# Comparing nanobody variants against a Mycobacteriaceae oxidoreductase

Target oxidoreductase, possibly a single domain: MEADATPESVPVEKLHSGDPITDCGQRYIVLESKALSDCVVLELESRVDHHLQVIEKSFPAGYQVDRAHHRIL

Starting nanobody: ELQLVESGGGLVQAGGSLTVSCAASGRSISTYTLGWSRQAPGKERELVAVIYAAGVILYADTVKGRFTISRDNAKNTLYLQMNSLKPEDTAMYYCAAERYGDDVEEYWGQGTQVTVSG

A model of the two together, with the target as the first chain:
Amino acid sequence: MEADATPESVPVEKLHSGDPITDCGQRYIVLESKALSDCVVLELESRVDHHLQVIEKSFPAGYQVDRAHHRIL
Amino acid sequence: ELQLVESGGGLVQAGGSLTVSCAASGRSISTYTLGWSRQAPGKERELVAVIYAAGVILYADTVKGRFTISRDNAKNTLYLQMNSLKPEDTAMYYCAAERYGDDVEEYWGQGTQVTVSG
């Protein structure tokens, strides 16, 4: 299967588990999302220098990230 | 590069159990998101279960409590234990692997048929 679709800018409220995203040059996979009144809290998986890490980040409502289109799972 | 081969499918009575396996070769699965999808005739492929490289697991609502996904990185193998099987679980089950690095890598197996009778 081809994995070359153009990324799209999406608000954090529209992210789902499994979405591959880029924010400020850092690549993540969304593991969980939790919408609160003024923000979205994301649990994210990333790789930095071959180290797998899981972090939480809070984003204001409407914050835009680039979503790559290929979530095969 | 990464090759995936499913096995363990077959015919099983409703209420029964079956484990399907996905053997990977060519490289280690340890850094991949792995999962199972299924497709019944005339229906769209649907996600069944995902296990991320960090160990987080997600299930489709239709299989929660009945199916268990696991990975064994040492054996380079992904598993799906299916319990309390129902006729609606009948489908071709596909193993998949994805890694989001410099390029998005995406690999699929050929599928293994699970048929639940009764």

The site spans several target strands and nearby loops. It combines hydrophobic residues, including Pro20, Ile29 and Leu31, with a polar group formed by Arg27, Glu45, Arg47, Asp49 and His50.

All structures and binding outcomes here are computed, not measured. Residues are numbered sequentially along each chain, without an antibody numbering scheme. Every substitution is in the binder, in one of its three recognition loops (CDR1 to CDR3). Each variant is built on and compared with the reference, the best design so far. The first reference is the starting nanobody, which the model cannot place reliably on the target.

## 1. Positions 50 and 53

What happens when Val50 to Tyr and Ala53 to Gly are combined in CDR2?

Prediction: The variant is predicted to bind more weakly, and neither substitution is kept. With no dependable placement for either design, contacts cannot explain the difference.

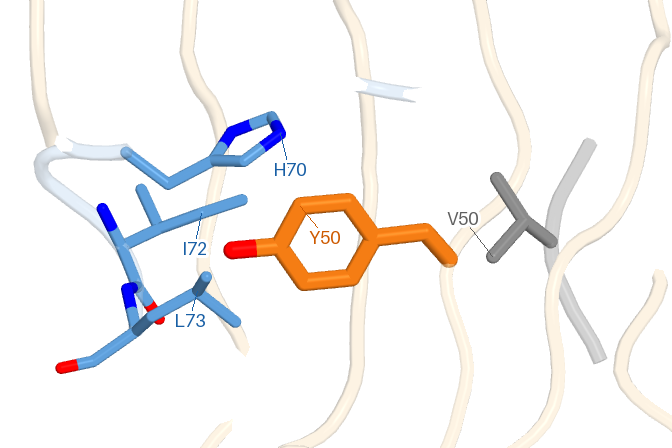
Val50 to Tyr is shown with the old side chain in gray, the new one in orange, and target His70, Ile72 and Leu73 in blue. The close-ups each come from a single predicted structure, whose polar contacts are dashed; the text counts only contacts that most of the models share.

## 2. Positions 33 and 52

How does Thr33 to Ser in CDR1 fare alongside Tyr52 to Leu in CDR2?

Prediction: Predicted affinity increases, and this variant becomes the reference. The binder now has a defined placement, with its Leu52 against target Gly18 and Ile29, while its Ser33 only grazes target Glu45 and Ile72. Leucine may fit this nonpolar patch better than the larger tyrosine, although the paired change cannot establish that.

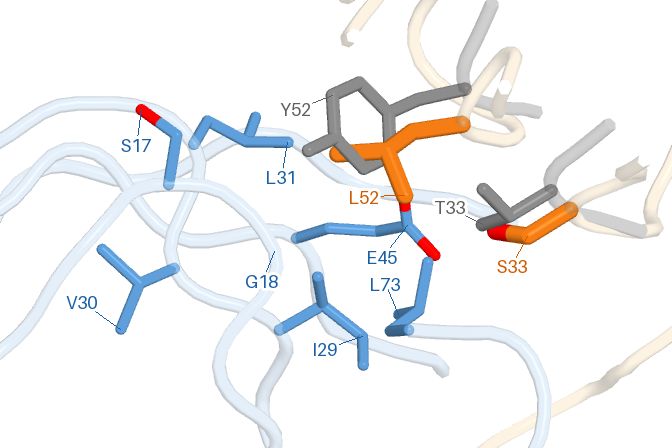
Tyr52 to Leu and Thr33 to Ser appear with target Gly18, Ile29, Leu31 and Glu45.

## 3. Positions 33 and 53

What follows from Ser33 to Thr together with Ala53 to Gly?

Prediction: The variant is predicted to bind more tightly, and both substitutions carry forward. Binder Ala53 rests against target Leu52, whereas Gly53 makes a backbone hydrogen bond to target Glu45. Binder Thr33 makes only glancing contact.

Elsewhere, binder Leu52 reaches target Leu31, and binder Arg99 meets target His50 while losing a close like-charge approach to target Arg47. Glycine may let the loop settle closer, but its effect is not isolated.

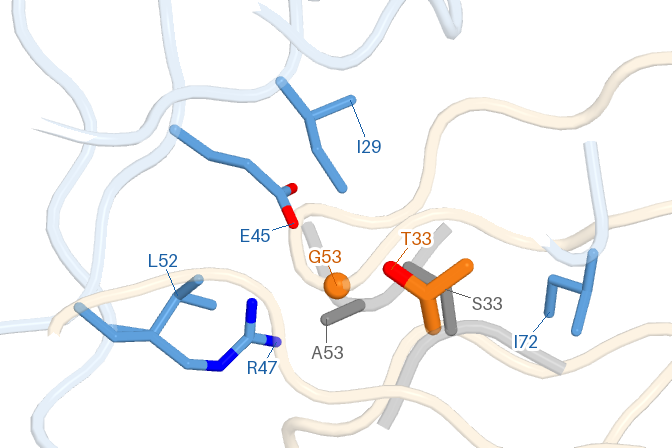
Ala53 to Gly and Ser33 to Thr are drawn with target Ile29, Glu45, Arg47 and Leu52.

## 4. Position 102

What does Asp102 to Ile do in CDR3?

Prediction: Predicted affinity decreases, so Asp102 stays. Isoleucine keeps the backbone hydrogen bond to target Arg27 but loses the bond to the backbone of target Asp49. Binder Thr31 also loses its backbone bond to target Arg47. These losses apparently outweigh any relief from removing a negative charge beside Asp49.

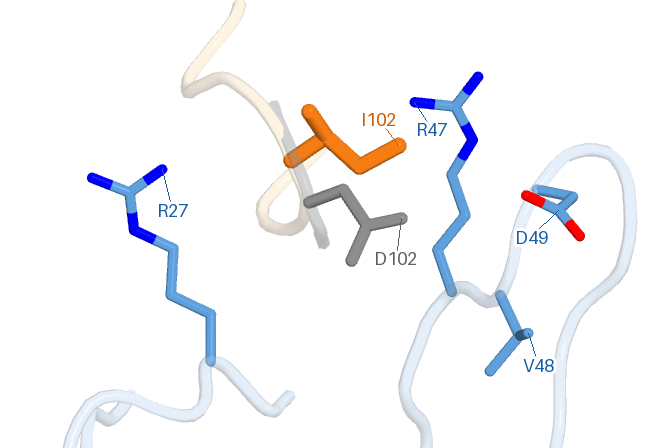
Asp102 to Ile is shown with target Arg27, Arg47, Val48 and Asp49.

## 5. Position 54

How does Ala54 to Tyr in CDR2 compare?

Prediction: Predicted binding is much weaker, and alanine is retained. Binder Ala54 sits against target Leu31 and hydrogen-bonds through its backbone to target Glu45. With tyrosine, the model finds no reliable placement, suggesting too little room for a ring.

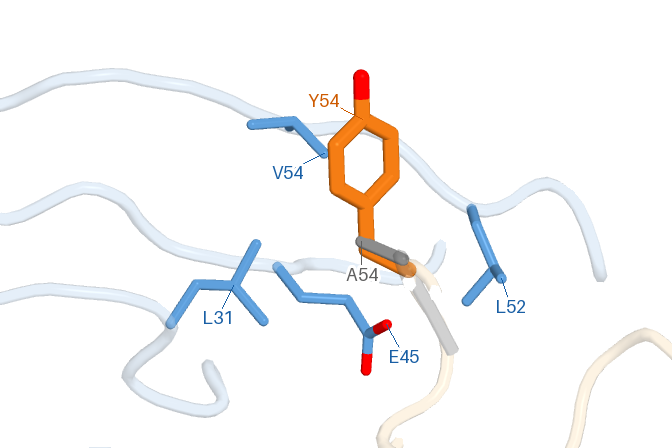
Ala54 to Tyr appears with target Leu31, Glu45, Leu52 and Val54.

## 6. Positions 31 and 99

What is the effect of Thr31 to Asp in CDR1 with Arg99 to Leu in CDR3?

Prediction: Predicted affinity is about the same, and the reference stands. Binder Asp31 keeps the backbone bond to target Arg47 but loses contact with target Leu52. Binder Leu99 still lies against target Arg47 but no longer against His50. The lost contacts may contribute little, or the substitutions may offset each other.

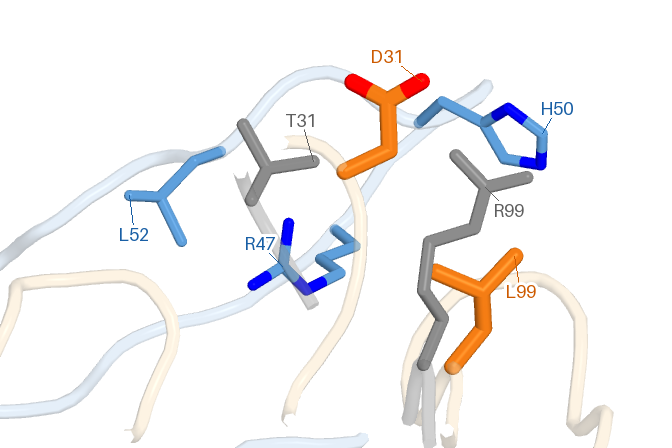
Arg99 to Leu and Thr31 to Asp are shown with target Arg47, His50 and Leu52.

## 7. Position 102

How does the design respond to Asp102 to Ser?

Prediction: Predicted affinity is lower, so aspartate remains. Like isoleucine, serine preserves the backbone bond to target Arg27 and loses the bond to the backbone of target Asp49. Although polar, it is probably too short to reach.

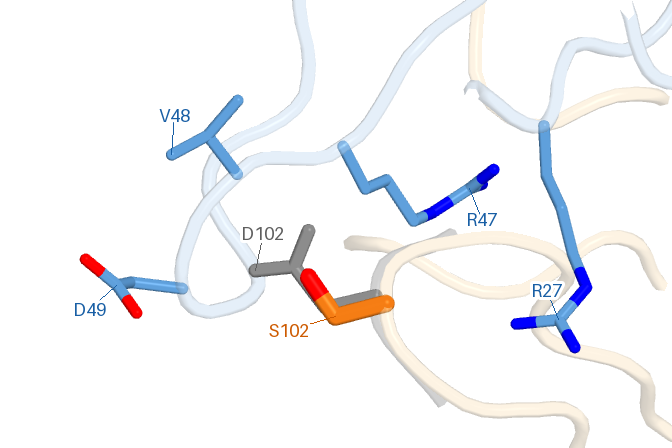
Asp102 to Ser is drawn with target Arg27, Arg47, Val48 and Asp49.

## 8. Position 58

What comes of Leu58 to Asn in CDR2?

Prediction: The variant is less likely to bind, by the model, and is set aside. Leucine's packing against target Ser17 gives way to a hydrogen bond with the same residue. That bond may not repay the lost packing and the cost of stripping water from an amide.

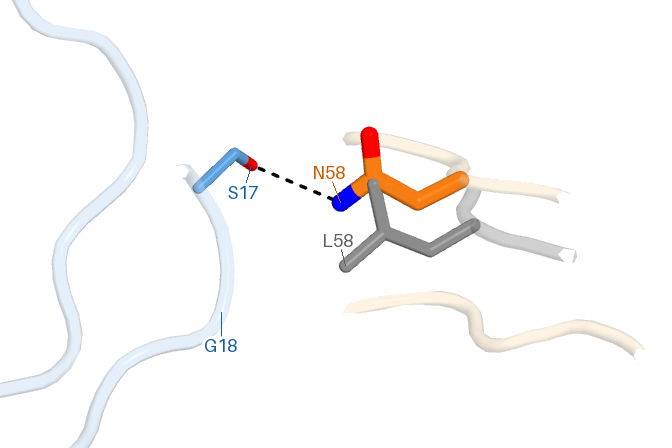
Leu58 to Asn appears with target Ser17 and Gly18.

## 9. Positions 54 and 56

What if Ala54 to Tyr is paired with Val56 to Asp in CDR2?

Prediction: Predicted affinity decreases sharply, and neither is kept. Both original residues touch target Leu31, while the variant has no dependable placement. A charge probably suits this hydrophobic spot poorly, but Tyr54 alone already causes a large predicted loss, so the share due to Asp56 is unknown.

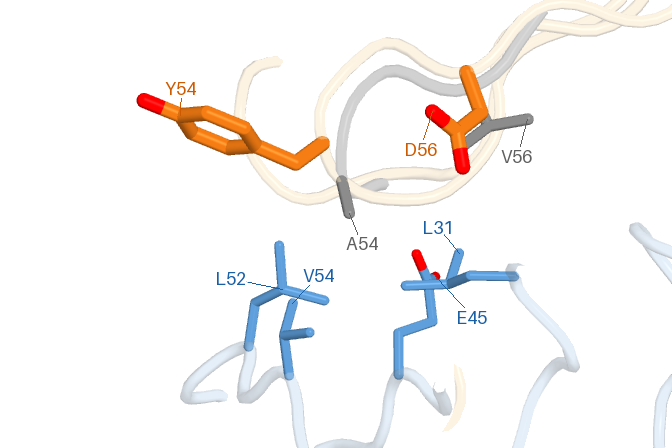
Ala54 to Tyr and Val56 to Asp are overlaid on the earlier design's pose, with target Leu31, Glu45, Leu52 and Val54.

## 10. Positions 52 and 100

How do Leu52 to Asp in CDR2 and Tyr100 to Ala in CDR3 fare together?

Prediction: The variant is predicted to bind far more weakly, leaving the reference in place. Binder Leu52 covers target Gly18, Ile29, Leu31 and Leu73, and binder Tyr100 covers target Pro20, Arg27, Tyr28 and Ile29. The variant cannot be placed reliably, plausibly because both positions give up nonpolar surface.

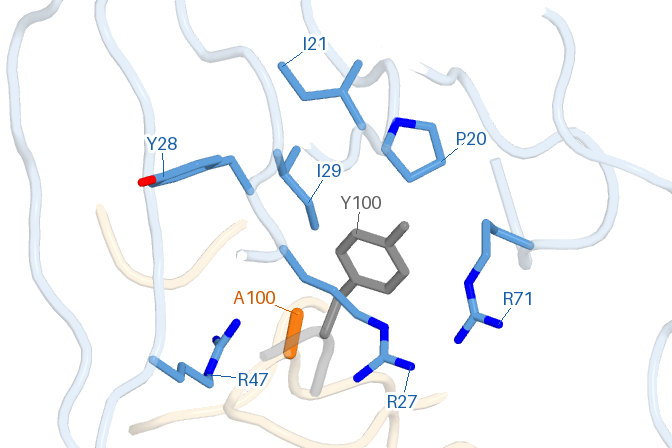
Tyr100 to Ala is overlaid on the earlier design's pose, with target Pro20, Arg27, Tyr28 and Ile29.

## 11. Positions 100 and 103

What results from Tyr100 to Asp with Asp103 to Tyr in CDR3?

Prediction: Predicted affinity is much lower, and the pair is dropped. No convincing bound arrangement remains. Binder Asp103 only brushes target Arg27, so a tyrosine there seems unable to replace the broad packing of binder Tyr100.

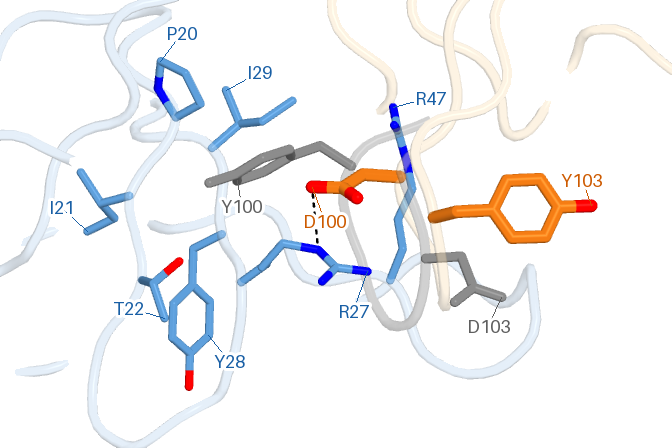
Tyr100 to Asp and Asp103 to Tyr are shown with target Pro20, Arg27, Tyr28 and Ile29.

## 12. Positions 100 and 106

What about Tyr100 to Phe with Glu106 to Val, both in CDR3?

Prediction: By the model, the variant is much less likely to bind, and it is not kept. Its placement becomes uncertain, even though phenylalanine preserves the ring and binder Glu106 only skims target Ile72. The contacts do not explain so large a loss.

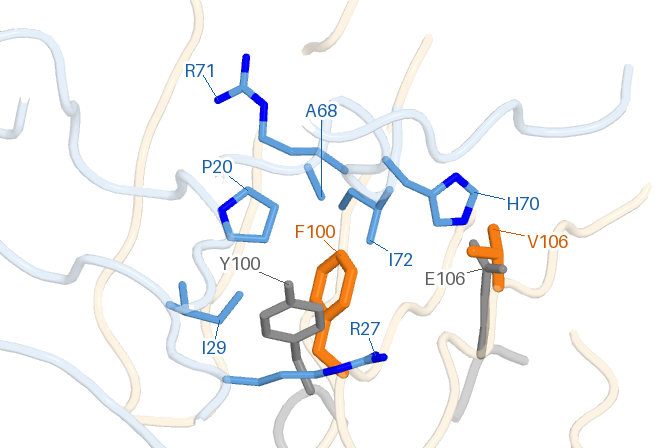
Tyr100 to Phe and Glu106 to Val appear with target Pro20, Arg27, Ile29 and Ile72.

## 13. Position 99

What does Arg99 to Tyr do in CDR3?

Prediction: Predicted binding is much stronger, making this the new reference. Tyrosine keeps the packing against target Arg47 and His50 and adds a hydrogen bond to the His50 backbone. Binder Arg27 and Thr31 also gain contact with target His50, and Thr31 with target His51, although binder Asp102 loses its backbone bond to target Arg27. A neutral ring that can hydrogen-bond probably suits this spot better than a positive charge beside target Arg47.

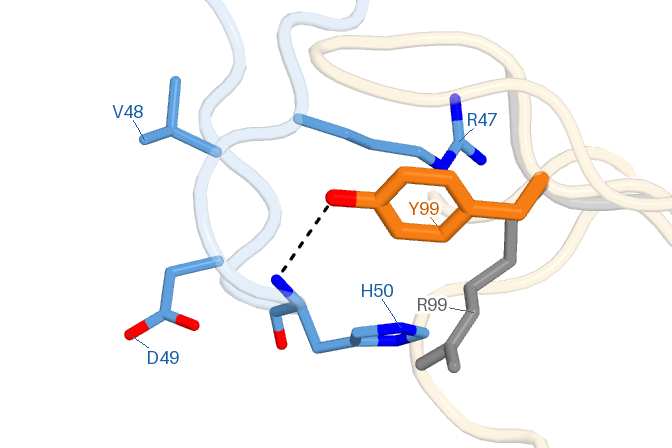
Arg99 to Tyr is drawn with target Arg47, Val48, Asp49 and His50.

## 14. Position 100

How does Tyr100 to His compare?

Prediction: Predicted affinity decreases, so tyrosine stays. In the current reference, binder Tyr100 lies against target Pro20, Ile21, Arg27, Tyr28 and Ile29 and hydrogen-bonds to target Thr22. Histidine bonds to the Ile21 backbone instead and loses the packing against that residue, suggesting that the smaller ring fills the site less well. Binder Glu105 also loses its hydrogen bond to target His50.

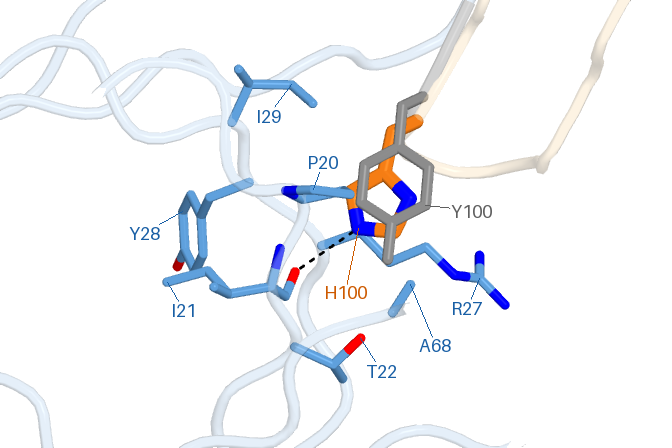
Tyr100 to His is shown with target Pro20, Ile21, Thr22 and Ile29.

## 15. Positions 101 and 106

What happens with Gly101 to Val and Glu106 to Trp in CDR3?

Prediction: Predicted binding is far weaker, and neither carries forward. Binder Val101 keeps the backbone bond to target Arg27 and adds packing against target Arg47 and His50. Binder Trp106 meets target Arg71, where glutamate only grazes target Met1. However, binder Arg27 and Thr31 lose contact with target His50, and Thr31 with target His51. The added bulk may displace CDR1.

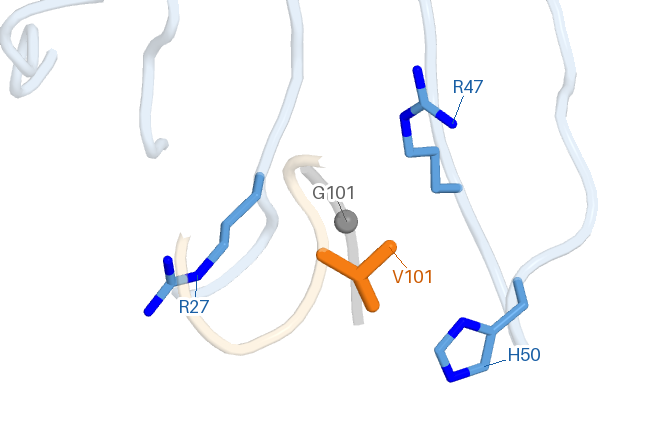
Gly101 to Val appears with target Arg27, Arg47 and His50.

## 16. Positions 99 and 100

What follows from Tyr99 to Leu together with Tyr100 to Phe?

Prediction: Predicted affinity is much lower, so both tyrosines remain. Binder Leu99 touches target Arg47 but loses the packing and hydrogen bond at target His50, and CDR1 loses contacts with target His50 and His51. Binder Phe100 keeps the ring contacts and adds target Ala68, yet cannot bond to target Thr22. Both hydroxyls may matter, though the two substitutions cannot be separated here.

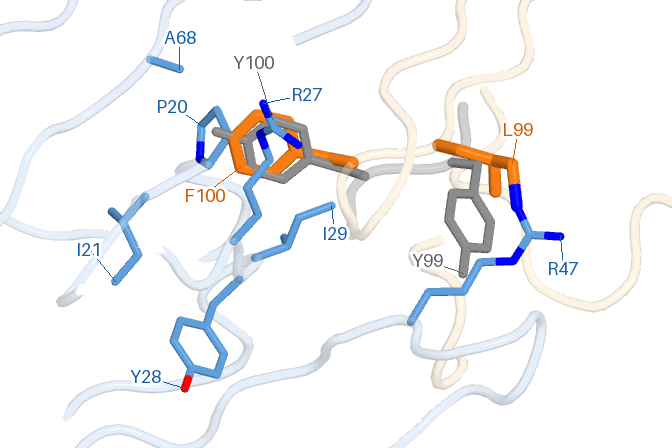
Tyr100 to Phe and Tyr99 to Leu are drawn with target Pro20, Ile29, Arg47 and Ala68.

## 17. Positions 30 and 103

How does Ser30 to Asn in CDR1 fare with Asp103 to Trp in CDR3?

Prediction: Predicted binding is essentially unchanged, and the reference is retained. Binder position 30 loses its faint contact with target Leu52, while binder Trp103 gains packing against target Asp49 and His50. New hydrogen bonds form to target Arg47 and Asp49, but binder Tyr32 and Glu105 lose their contacts with target His50. Gains and losses may cancel.

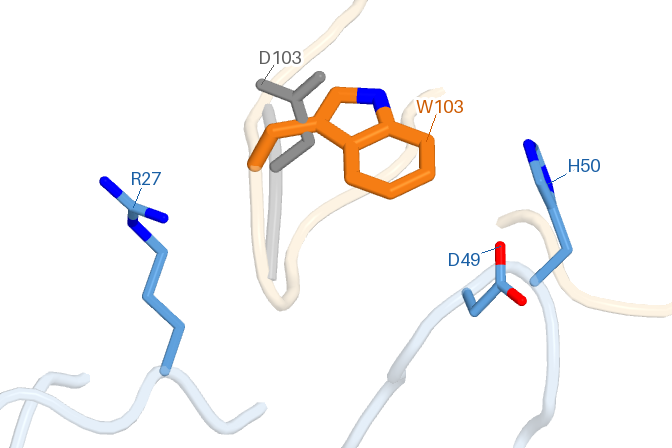
Asp103 to Trp is shown with target Arg27, Asp49 and His50.

## 18. Positions 35 and 99

What is the effect of Gly35 to Val in CDR1 with Tyr99 to Met?

Prediction: The variant is predicted to bind more weakly and is set aside. Binder position 35 hardly reaches the target in either form. Binder Met99 lies against target Arg47 and His50 without the bond to the His50 backbone, and binder Thr31 and Tyr32 lose contact with that histidine. This fits a preference for tyrosine, although Val35 may contribute.

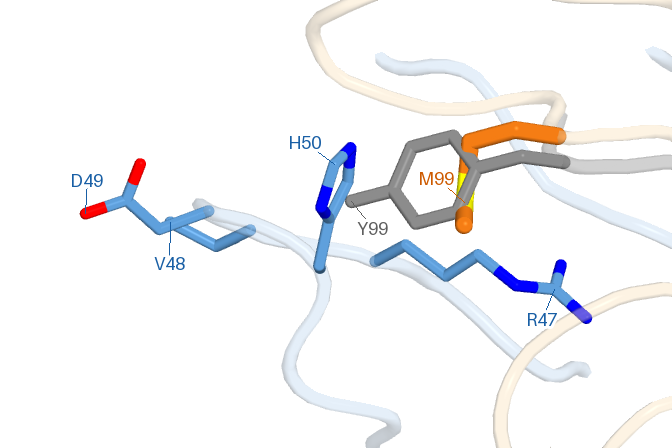
Tyr99 to Met appears with target Arg47, Val48, Asp49 and His50.

## 19. Position 102

What comes of Asp102 to Glu?

Prediction: Predicted affinity is about the same, and Asp102 stays. The backbone hydrogen bond from this position switches from target Arg47 to target Arg27, but both acids touch target Val48 and bond to the backbone of target Asp49. Isoleucine and serine lack that last bond, which supports the inference that it matters.

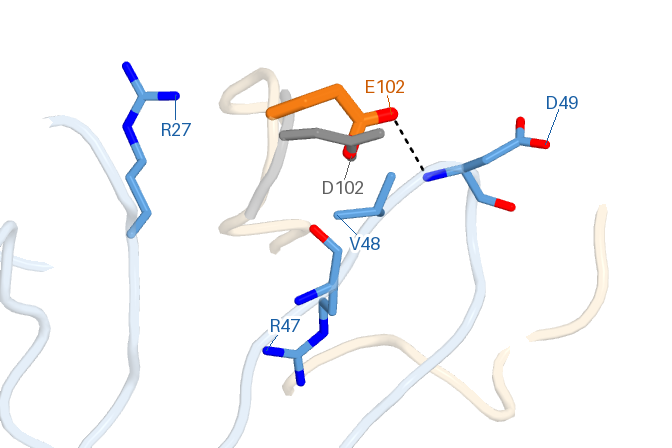
Asp102 to Glu is drawn with target Arg27, Arg47, Val48 and Asp49.

## What this target wants from a binder

Variant 13 ranks highest, with a confidently modelled interface and much stronger predicted binding than the start. It carries Tyr52 to Leu, Ala53 to Gly and Arg99 to Tyr, with Thr33 restored.

Final nanobody: ELQLVESGGGLVQAGGSLTVSCAASGRSISTYTLGWSRQAPGKERELVAVILGAGVILYADTVKGRFTISRDNAKNTLYLQMNSLKPEDTAMYYCAAEYYGDDVEEYWGQGTQVTVSG

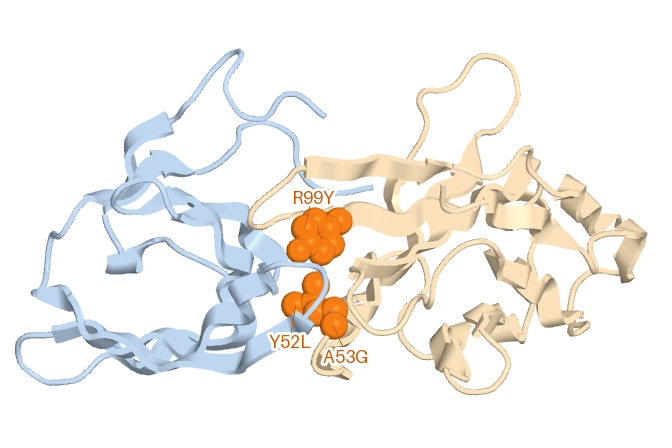
The whole final complex shows the target in pale blue and the binder in pale orange, with side chains that differ from the start as orange spheres.

In CDR3, the predictions favor tyrosines that both pack and hydrogen-bond: Tyr99 at target Arg47 and His50, and Tyr100 across target Pro20, Thr22 and Ile29. They also favor an acid at position 102 that reaches the backbone of target Asp49. Binder Thr31 and Tyr32 in CDR1 complete the contacts around target His50.

In CDR2, they favor aliphatic side chains, with Leu52 and Val56 on the hydrophobic patch around target Leu31 and Leu58 against target Ser17. Small residues at binder positions 53 and 54 appear to let the backbone bond to target Glu45.

The predictions argue against a large ring at binder position 54, asparagine at 58, and replacing either of the two CDR3 tyrosines. On the less certain evidence of paired substitutions, they also disfavor a negative charge at 52 and added bulk at 101 and 106, where new contacts come with the loss of existing ones around target His50.